# Reading a binder interface on an MqsR family toxin, one mutation at a time

The target is a type II toxin-antitoxin system MqsR family toxin from Bacillales, and the binder is a 66-residue minibinder.

Target sequence: MPRIAEPREIIDFLTAVKHVAARPGGFDLIPRKETLNVLAEHGWGRSFPRTVVRSLTIRNYSHTDADRDRPGEIWVFGTRIQSVSFYIKLKLDRVDGRHMVRCLSFHPEREGMEPLRFPYQVP

Starting binder sequence: SDLVDSLSVDEFELLDRIAESIAESIVAAVMGGGTSAEDKETMKYRLTKAALSALYEAVDEILRAQ

Structure prediction before any mutation:
Amino acid sequence: MPRIAEPREIIDFLTAVKHVAARPGGFDLIPRKETLNVLAEHGWGRSFPRTVVRSLTIRNYSHTDADRDRPGEIWVFGTRIQSVSFYIKLKLDRVDGRHMVRCLSFHPEREGMEPLRFPYQVP
Amino acid sequence: SDLVDSLSVDEFELLDRIAESIAESIVAAVMGGGTSAEDKETMKYRLTKAALSALYEAVDEILRAQ
Repeated sequence: MPRIAEPREIIDFLTAVKHVAARPGGFDLIPRKETLNVLAEHGWGRSFPRTVVRSLTIRNYSHTDADRDRPGEIWVFGTRIQSVSFYIKLKLDRVDGRHMVRCLSFHPEREGMEPLRFPYQVP
Repeated sequence: SDLVDSLSVDEFELLDRIAESIAESIVAAVMGGGTSAEDKETMKYRLTKAALSALYEAVDEILRAQ
């Protein structure tokens, strides 16, 4: 059962993501077929997901899941890009004492996925 | 009973922007061109967290006074 984080926790996560992803080697786009295909389809460089991720706000937050295979949590966000709802999975990981943002998913929302919730999206 | 938790999403986002602006200004004023971009970004992160904490405390105090 995914949990819904409080606004302060989401800001803390996004602050870390924004600044860690800005550092050299701080953003790791996991090369999933779906993610790479959508980038190629749109002509977007591999830095485009980093730009989008650094712009996320509380309104983009959906839910937080436990990482079943590893310590830490997976943070799920959604945003509209060119009228398409994108599903974005992030993890803040530590490697050799340094934080790294792992972008586990960056692709259009699909049926059969855990639905995007947007608990803090307001008009 | 922390009154800051009652803020709207817009108000939380405003505080975040203020904290980031404070952090950016301090780094620009204090850290010279010899400092790596990575070290500047690390400091901005630390300062933003510290500024947010202070802003939350100040806003909570203001709300309690009303």

Nothing here is measured: the complexes are computed models, and each verdict on binding comes from scoring those modelled interfaces.

## Helix 2 beside H19

Does the variant carrying K44A and Y45F together enhance binding of the binder to the target?

Result: No, it is predicted to reduce binding, and by a large margin. The working design stays as it was. Both residues sit on the binder's helix 2. In the starting model Y45 packs against the target's T15, A16 and H19, while K44 only grazes H19. With both changed, the model no longer places the binder with confidence, so there are no new contacts to read. Y45F removes just a hydroxyl and keeps the ring, so lost polarity at 45 may matter, but K44A changes at the same time and the two effects can't be separated.

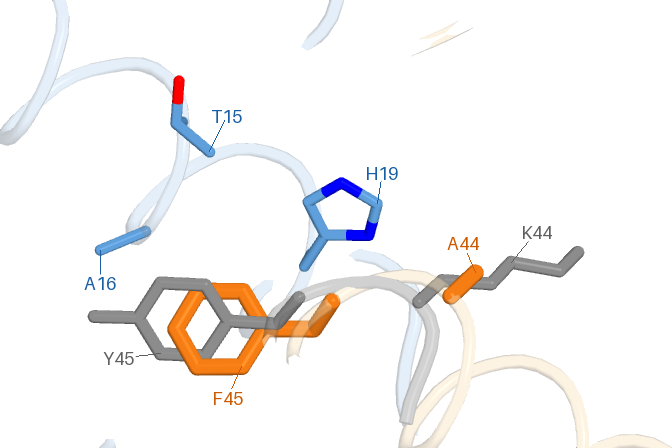
Close-up of Y45F and K44A near target residues T15, A16 and H19, with the old side chains in gray, the new ones in orange and the target's residues in blue. Here and below, any dashes link polar atoms that lie close in one sampled model; the description keeps to bonds found in a majority of the models.

After E41A, how well does this binder bind?

Result: Probably less well than before, according to the prediction. The mutation is not kept. E41, also on helix 2, hydrogen-bonds to the target's H19 and packs on H19, A22 and R23. Alanine has no charge, no polar group and very little reach, so it can't replace those contacts, which is a likely reason for the drop. The model of this variant is too uncertain to show what A41 touches instead.

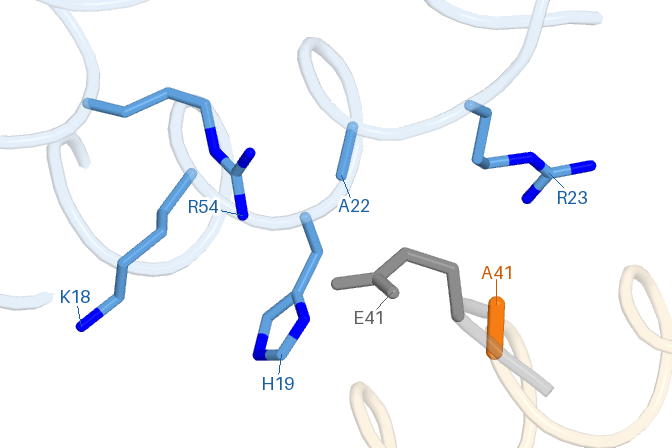
Close-up of E41A with target residues K18, H19, A22, R23 and R54.

## Farther along helix 2

I'd be very thankful if you could tell me whether the Y56E variant loses or gains affinity relative to the working design.

Result: It is predicted to lose affinity, heavily, and the working design keeps its tyrosine. Y56 lies toward the far end of helix 2 and packs on the target's R8. On charge alone, a glutamate facing an arginine looks promising. The prediction disagrees, and the binding pose becomes unreliable. An opposite charge apparently doesn't make up for losing the tyrosine here.

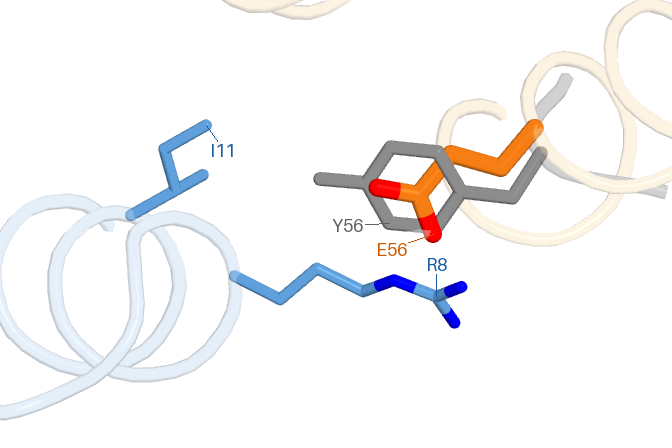
Close-up of Y56E, laid onto the earlier design's pose, with target residues R8 and I11.

Does the L52R variant enhance binding of the binder to the target?

Result: Yes, it is predicted to enhance binding, and L52R joins the working design. The original L52, on helix 2, makes only marginal contact with the target's I11 and T15. In the new model R52 packs on I11, forms a salt bridge with D12 and hydrogen-bonds to T15. Pairing a positive side chain with the acidic D12 is the likely source of the gain. It isn't free: E20 loses its salt bridge with K18, and E38 loses its packing on R23 and its salt bridge with R98. E13, meanwhile, now packs on I58.

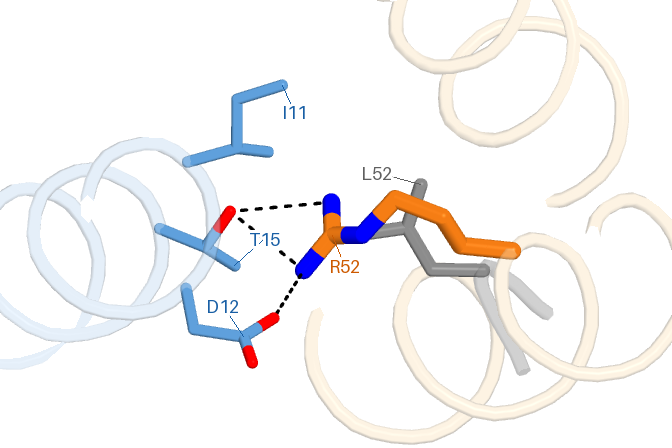
Close-up of L52R with target residues I11, D12 and T15.

## The surface around P7 and R8

After F12L, how well does this binder bind?

Result: Probably better than before, by the model's estimate, so F12L is carried forward alongside L52R. F12 is on helix 1 and packs on the target's P7, R8 and I11. The smaller L12 keeps P7 and R8 but gives up I11, and nearby V9 stops packing on R59. The contact list therefore shrinks while the predicted binding improves, and the contacts don't explain why. What can be said is that this position doesn't need an aromatic ring.

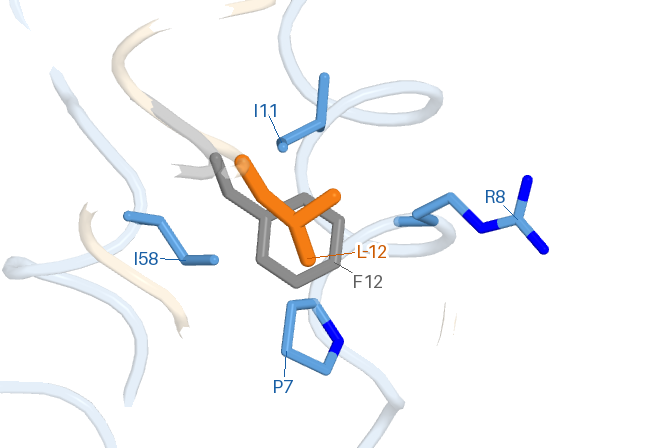
Close-up of F12L with target residues P7, R8, I11 and I58.

I'd be very thankful if you could tell me whether the Y56F variant loses or gains affinity relative to the working design.

Result: It is expected to lose affinity, and by a lot. Y56 stays. Phenylalanine keeps the aromatic ring that could pack on the target's R8 and drops only the hydroxyl, yet the model loses its confident pose. Since the ring alone isn't enough, the hydroxyl probably matters too, although the only contact listed for Y56 is its packing on R8, which doesn't show how.

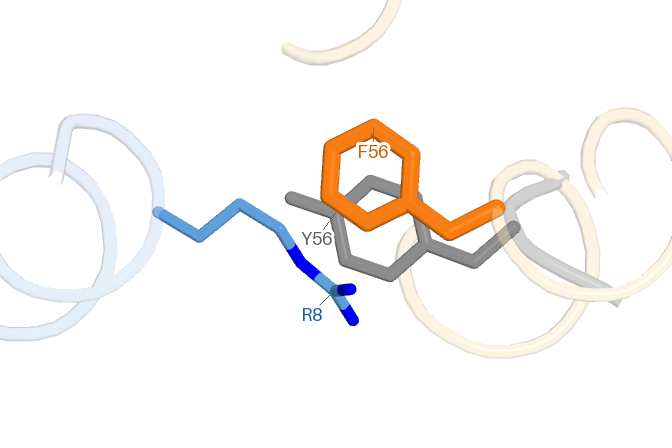
Close-up of Y56F with target residue R8.

Does the L12E variant enhance binding of the binder to the target?

Result: No, it is predicted to reduce binding severely, and L12 remains. In the working design L12 packs on the target's P7 and R8. A glutamate might have paired with R8, but no dependable pose emerges. The likely reason is that a charged side chain suits this packing position poorly, whereas both phenylalanine and leucine, which are nonpolar, give a readable interface.

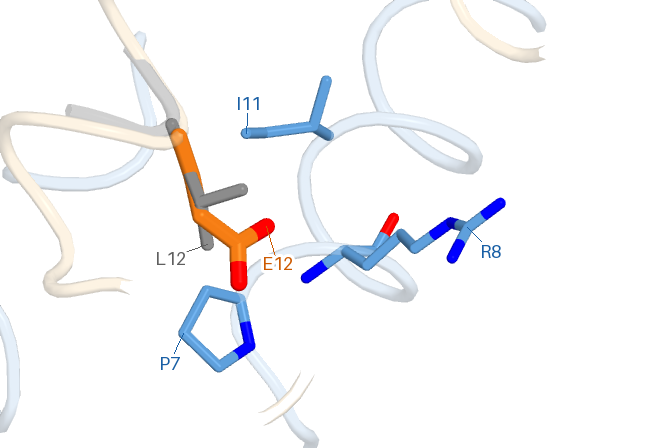
Close-up of L12E with target residues P7, R8 and I11.

## From the opening loop into helix 1

After D5L and Y45V are made together, how well does this binder bind?

Result: Probably much less well than before, the prediction says, and neither mutation is kept. D5, in the loop ahead of helix 1, forms a salt bridge with the target's R8. Y45, on helix 2, packs on T15 and H19 in the current model. Leucine can't form the salt bridge, and valine has neither a ring nor a hydroxyl. Either loss could contribute, but the pair was tested only as a pair, and the variant's own contacts can't be trusted.

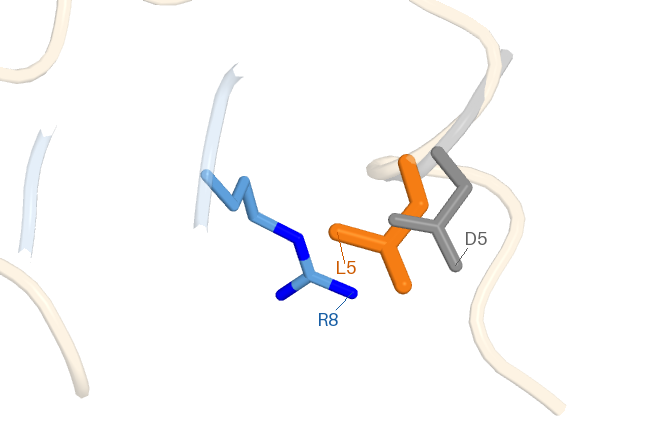
Close-up of D5L, laid onto the earlier design's pose, with target residue R8.

I'd be very thankful if you could tell me whether the D10P variant loses or gains affinity relative to the working design.

Result: Neither gain nor loss, as far as the prediction can tell, and D10 is retained. D10 sits near the start of helix 1 and forms a salt bridge with the target's R59. P10 has no charge and hardly meets R59, and a hydrogen bond from the binder's T42 to R23 disappears as well. With the outcome about level, the D10 salt bridge seems to contribute little to the predicted binding.

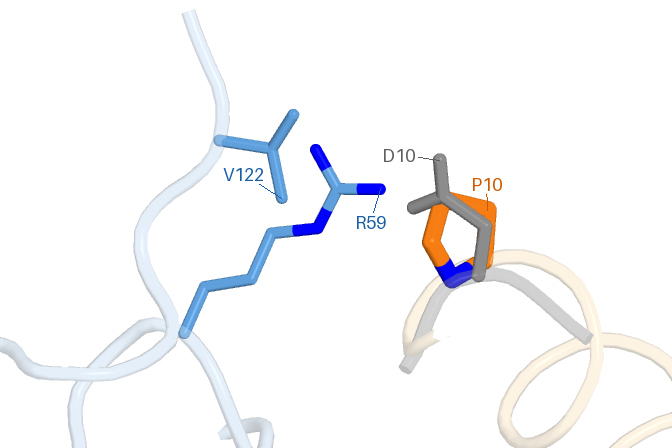
Close-up of D10P with target residues R59 and V122.

## Along helix 1

Does the D16N variant enhance binding of the binder to the target?

Result: Yes, it is predicted to enhance binding, and D16N joins L52R and F12L in the working design. D16 is on helix 1 and packs on the target's I11, and N16 does the same. The mutation keeps the size and removes the charge, so sparing a charged group next to nonpolar I11 may be what helps. The changes elsewhere don't account for the gain: E13 loses its salt bridge with R59, and T42 loses its hydrogen bond to R23.

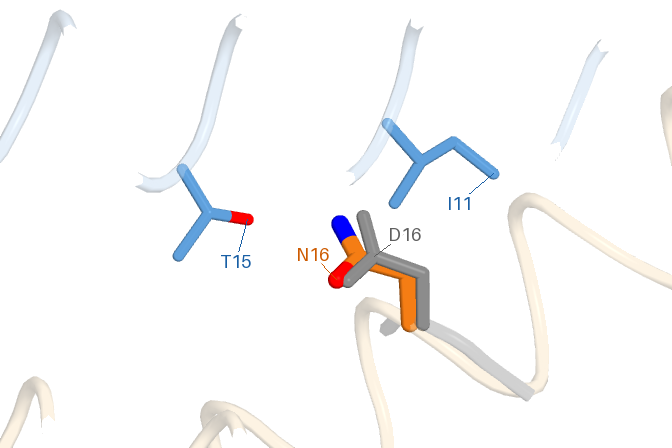
Close-up of D16N with target residues I11 and T15.

After E11K and T35S are made together, how well does this binder bind?

Result: Probably better than before, in the model's view, and both mutations are carried forward. E11 is on helix 1 and T35 in the loop between the helices. Neither has a steady contact with the target, before or after. The new contacts appear elsewhere: E38 packs on P24 and forms a salt bridge with R98, and E41 forms one with R54. How two residues away from the interface would bring this about isn't visible in the contacts, and neither can be credited on its own.

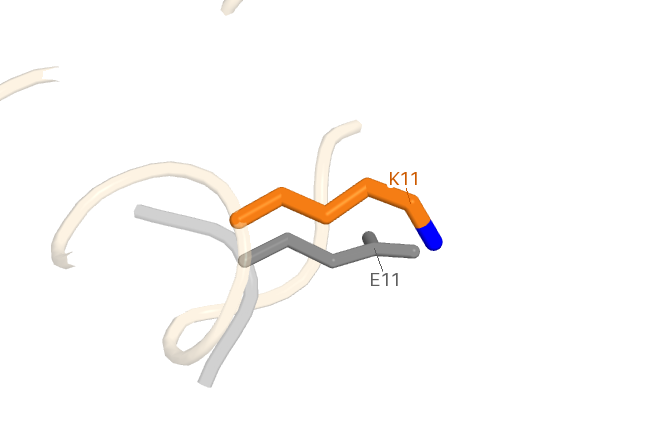
Close-up of E11K, with no target residue close enough to be drawn.

I'd be very thankful if you could tell me whether the E13Q variant loses or gains affinity relative to the working design.

Result: It is predicted to lose affinity, by a large margin, so E13 stays. On helix 1, E13 packs on the target's I58, hydrogen-bonds to that residue's backbone and forms a salt bridge with R59. Glutamine is nearly the same size but uncharged, so the missing negative charge is the natural suspect. The pose is too uncertain to show which contacts survive.

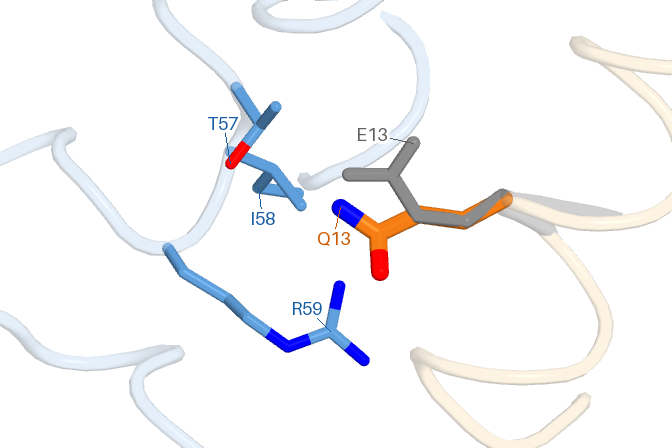
Close-up of E13Q, laid onto the earlier design's pose, with target residues T57, I58 and R59.

## Helix 2 and the loop revisited

Does the E41D variant enhance binding of the binder to the target?

Result: No, it is predicted to reduce binding, and E41 is kept. By now E41 contacts the target's H19, A22 and R23 and has a salt bridge with R54. Aspartate has the same charge on a shorter side chain. D41 keeps the hydrogen bond to H19 but loses the packing and the R54 salt bridge, and E38 stops packing on P24. Reach, then, seems to matter as well as charge.

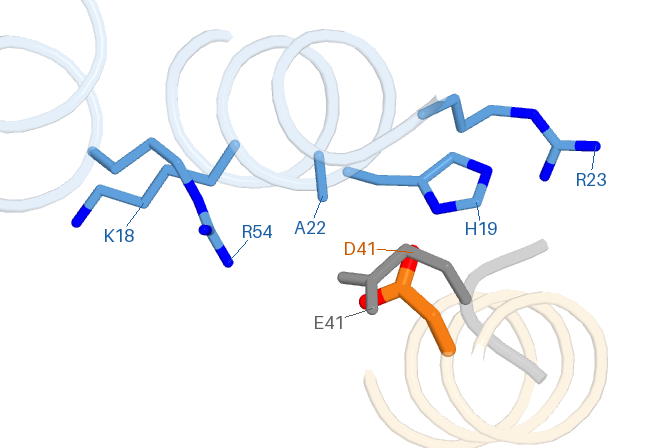
Close-up of E41D with target residues K18, H19, A22, R23 and R54.

After Y56Q, how well does this binder bind?

Result: Probably far less well than before, by prediction, and Y56 stays. Glutamine is polar and uncharged but has no ring to pack on the target's R8, and the confident pose is lost again. Glutamate, phenylalanine and glutamine have now all failed to stand in for this tyrosine, which suggests that it needs its ring and its hydroxyl together.

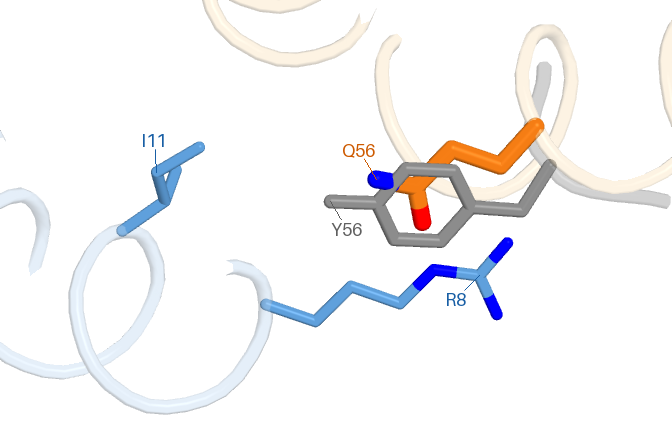
Close-up of Y56Q with target residues R8 and I11.

I'd be very thankful if you could tell me whether the variant with D5S and K44T together loses or gains affinity relative to the working design.

Result: Neither gain nor loss is predicted, and neither mutation is adopted. S5 is uncharged and only skims the target's R8, where D5 had a salt bridge. T44 gives up a slight touch on H19. E38 also loses P24 and R98, and E41 loses R54. That so many losses leave the prediction about level is something the contacts don't explain.

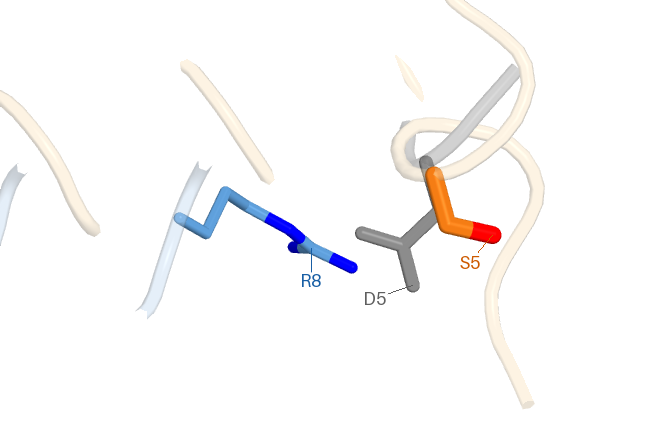
Close-up of D5S with target residue R8.

Does the E41Q variant enhance binding of the binder to the target?

Result: No, it is predicted to reduce binding, and E41 stays. Glutamine matches glutamate in size but has no charge. Q41 only brushes the target's H19 and A22, without the hydrogen bond, the R23 packing or the R54 salt bridge. L12 also loses R8, and E38 loses P24 and R98. The missing charge is the likely cause.

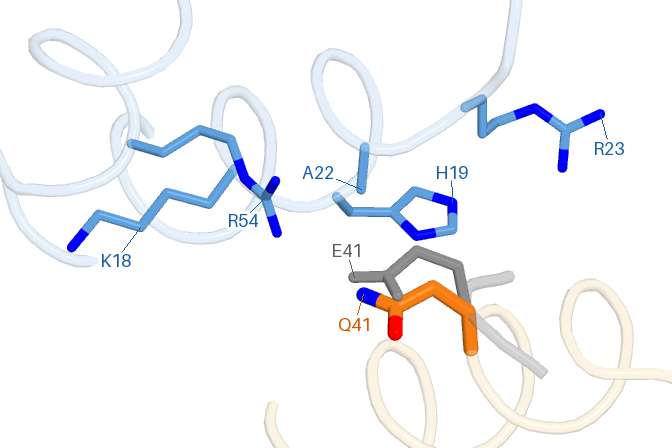
Close-up of E41Q with target residues K18, H19, A22, R23 and R54.

The trials end here. The best design carries L52R, F12L, D16N, E11K and T35S, and its predicted binding is far better than that of the starting design.

Final binder sequence: SDLVDSLSVDKLELLNRIAESIAESIVAAVMGGGSSAEDKETMKYRLTKAARSALYEAVDEILRAQ

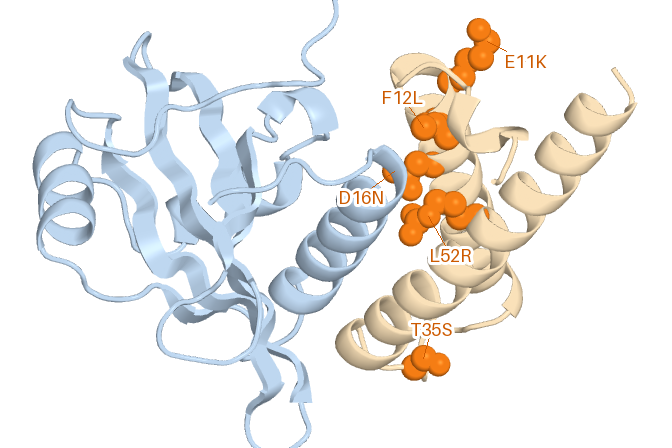
The whole final complex, with the target in pale blue, the binder in pale orange and the side chains that differ from the start as orange spheres.

## What this target wants from a binder

The predictions favor long acidic side chains facing the target's basic patches. At 41, glutamate does better than alanine, aspartate or glutamine, so both charge and length appear to count near H19, R23 and R54. At 13, glutamate beside I58 and R59 is strongly preferred to glutamine.

Where the target is acidic, the preference flips: arginine at 52 reaches D12 and improves on leucine. Beside I11, uncharged asparagine at 16 is favored over aspartate.

Near P7 and R8, position 12 favors a nonpolar side chain, with leucine ahead of phenylalanine and glutamate best avoided. Position 56 favors tyrosine and nothing else tried. Y45 may be just as particular, but it changed only alongside other residues, so that remains a suspicion.

Not every salt bridge seems to earn its place. Replacing D10 costs nothing in the predictions, and neither does replacing D5 and K44 together with serine and threonine. The benefit of E11K with T35S is a reminder that residues without target contacts can still shift the prediction, for reasons the model doesn't show.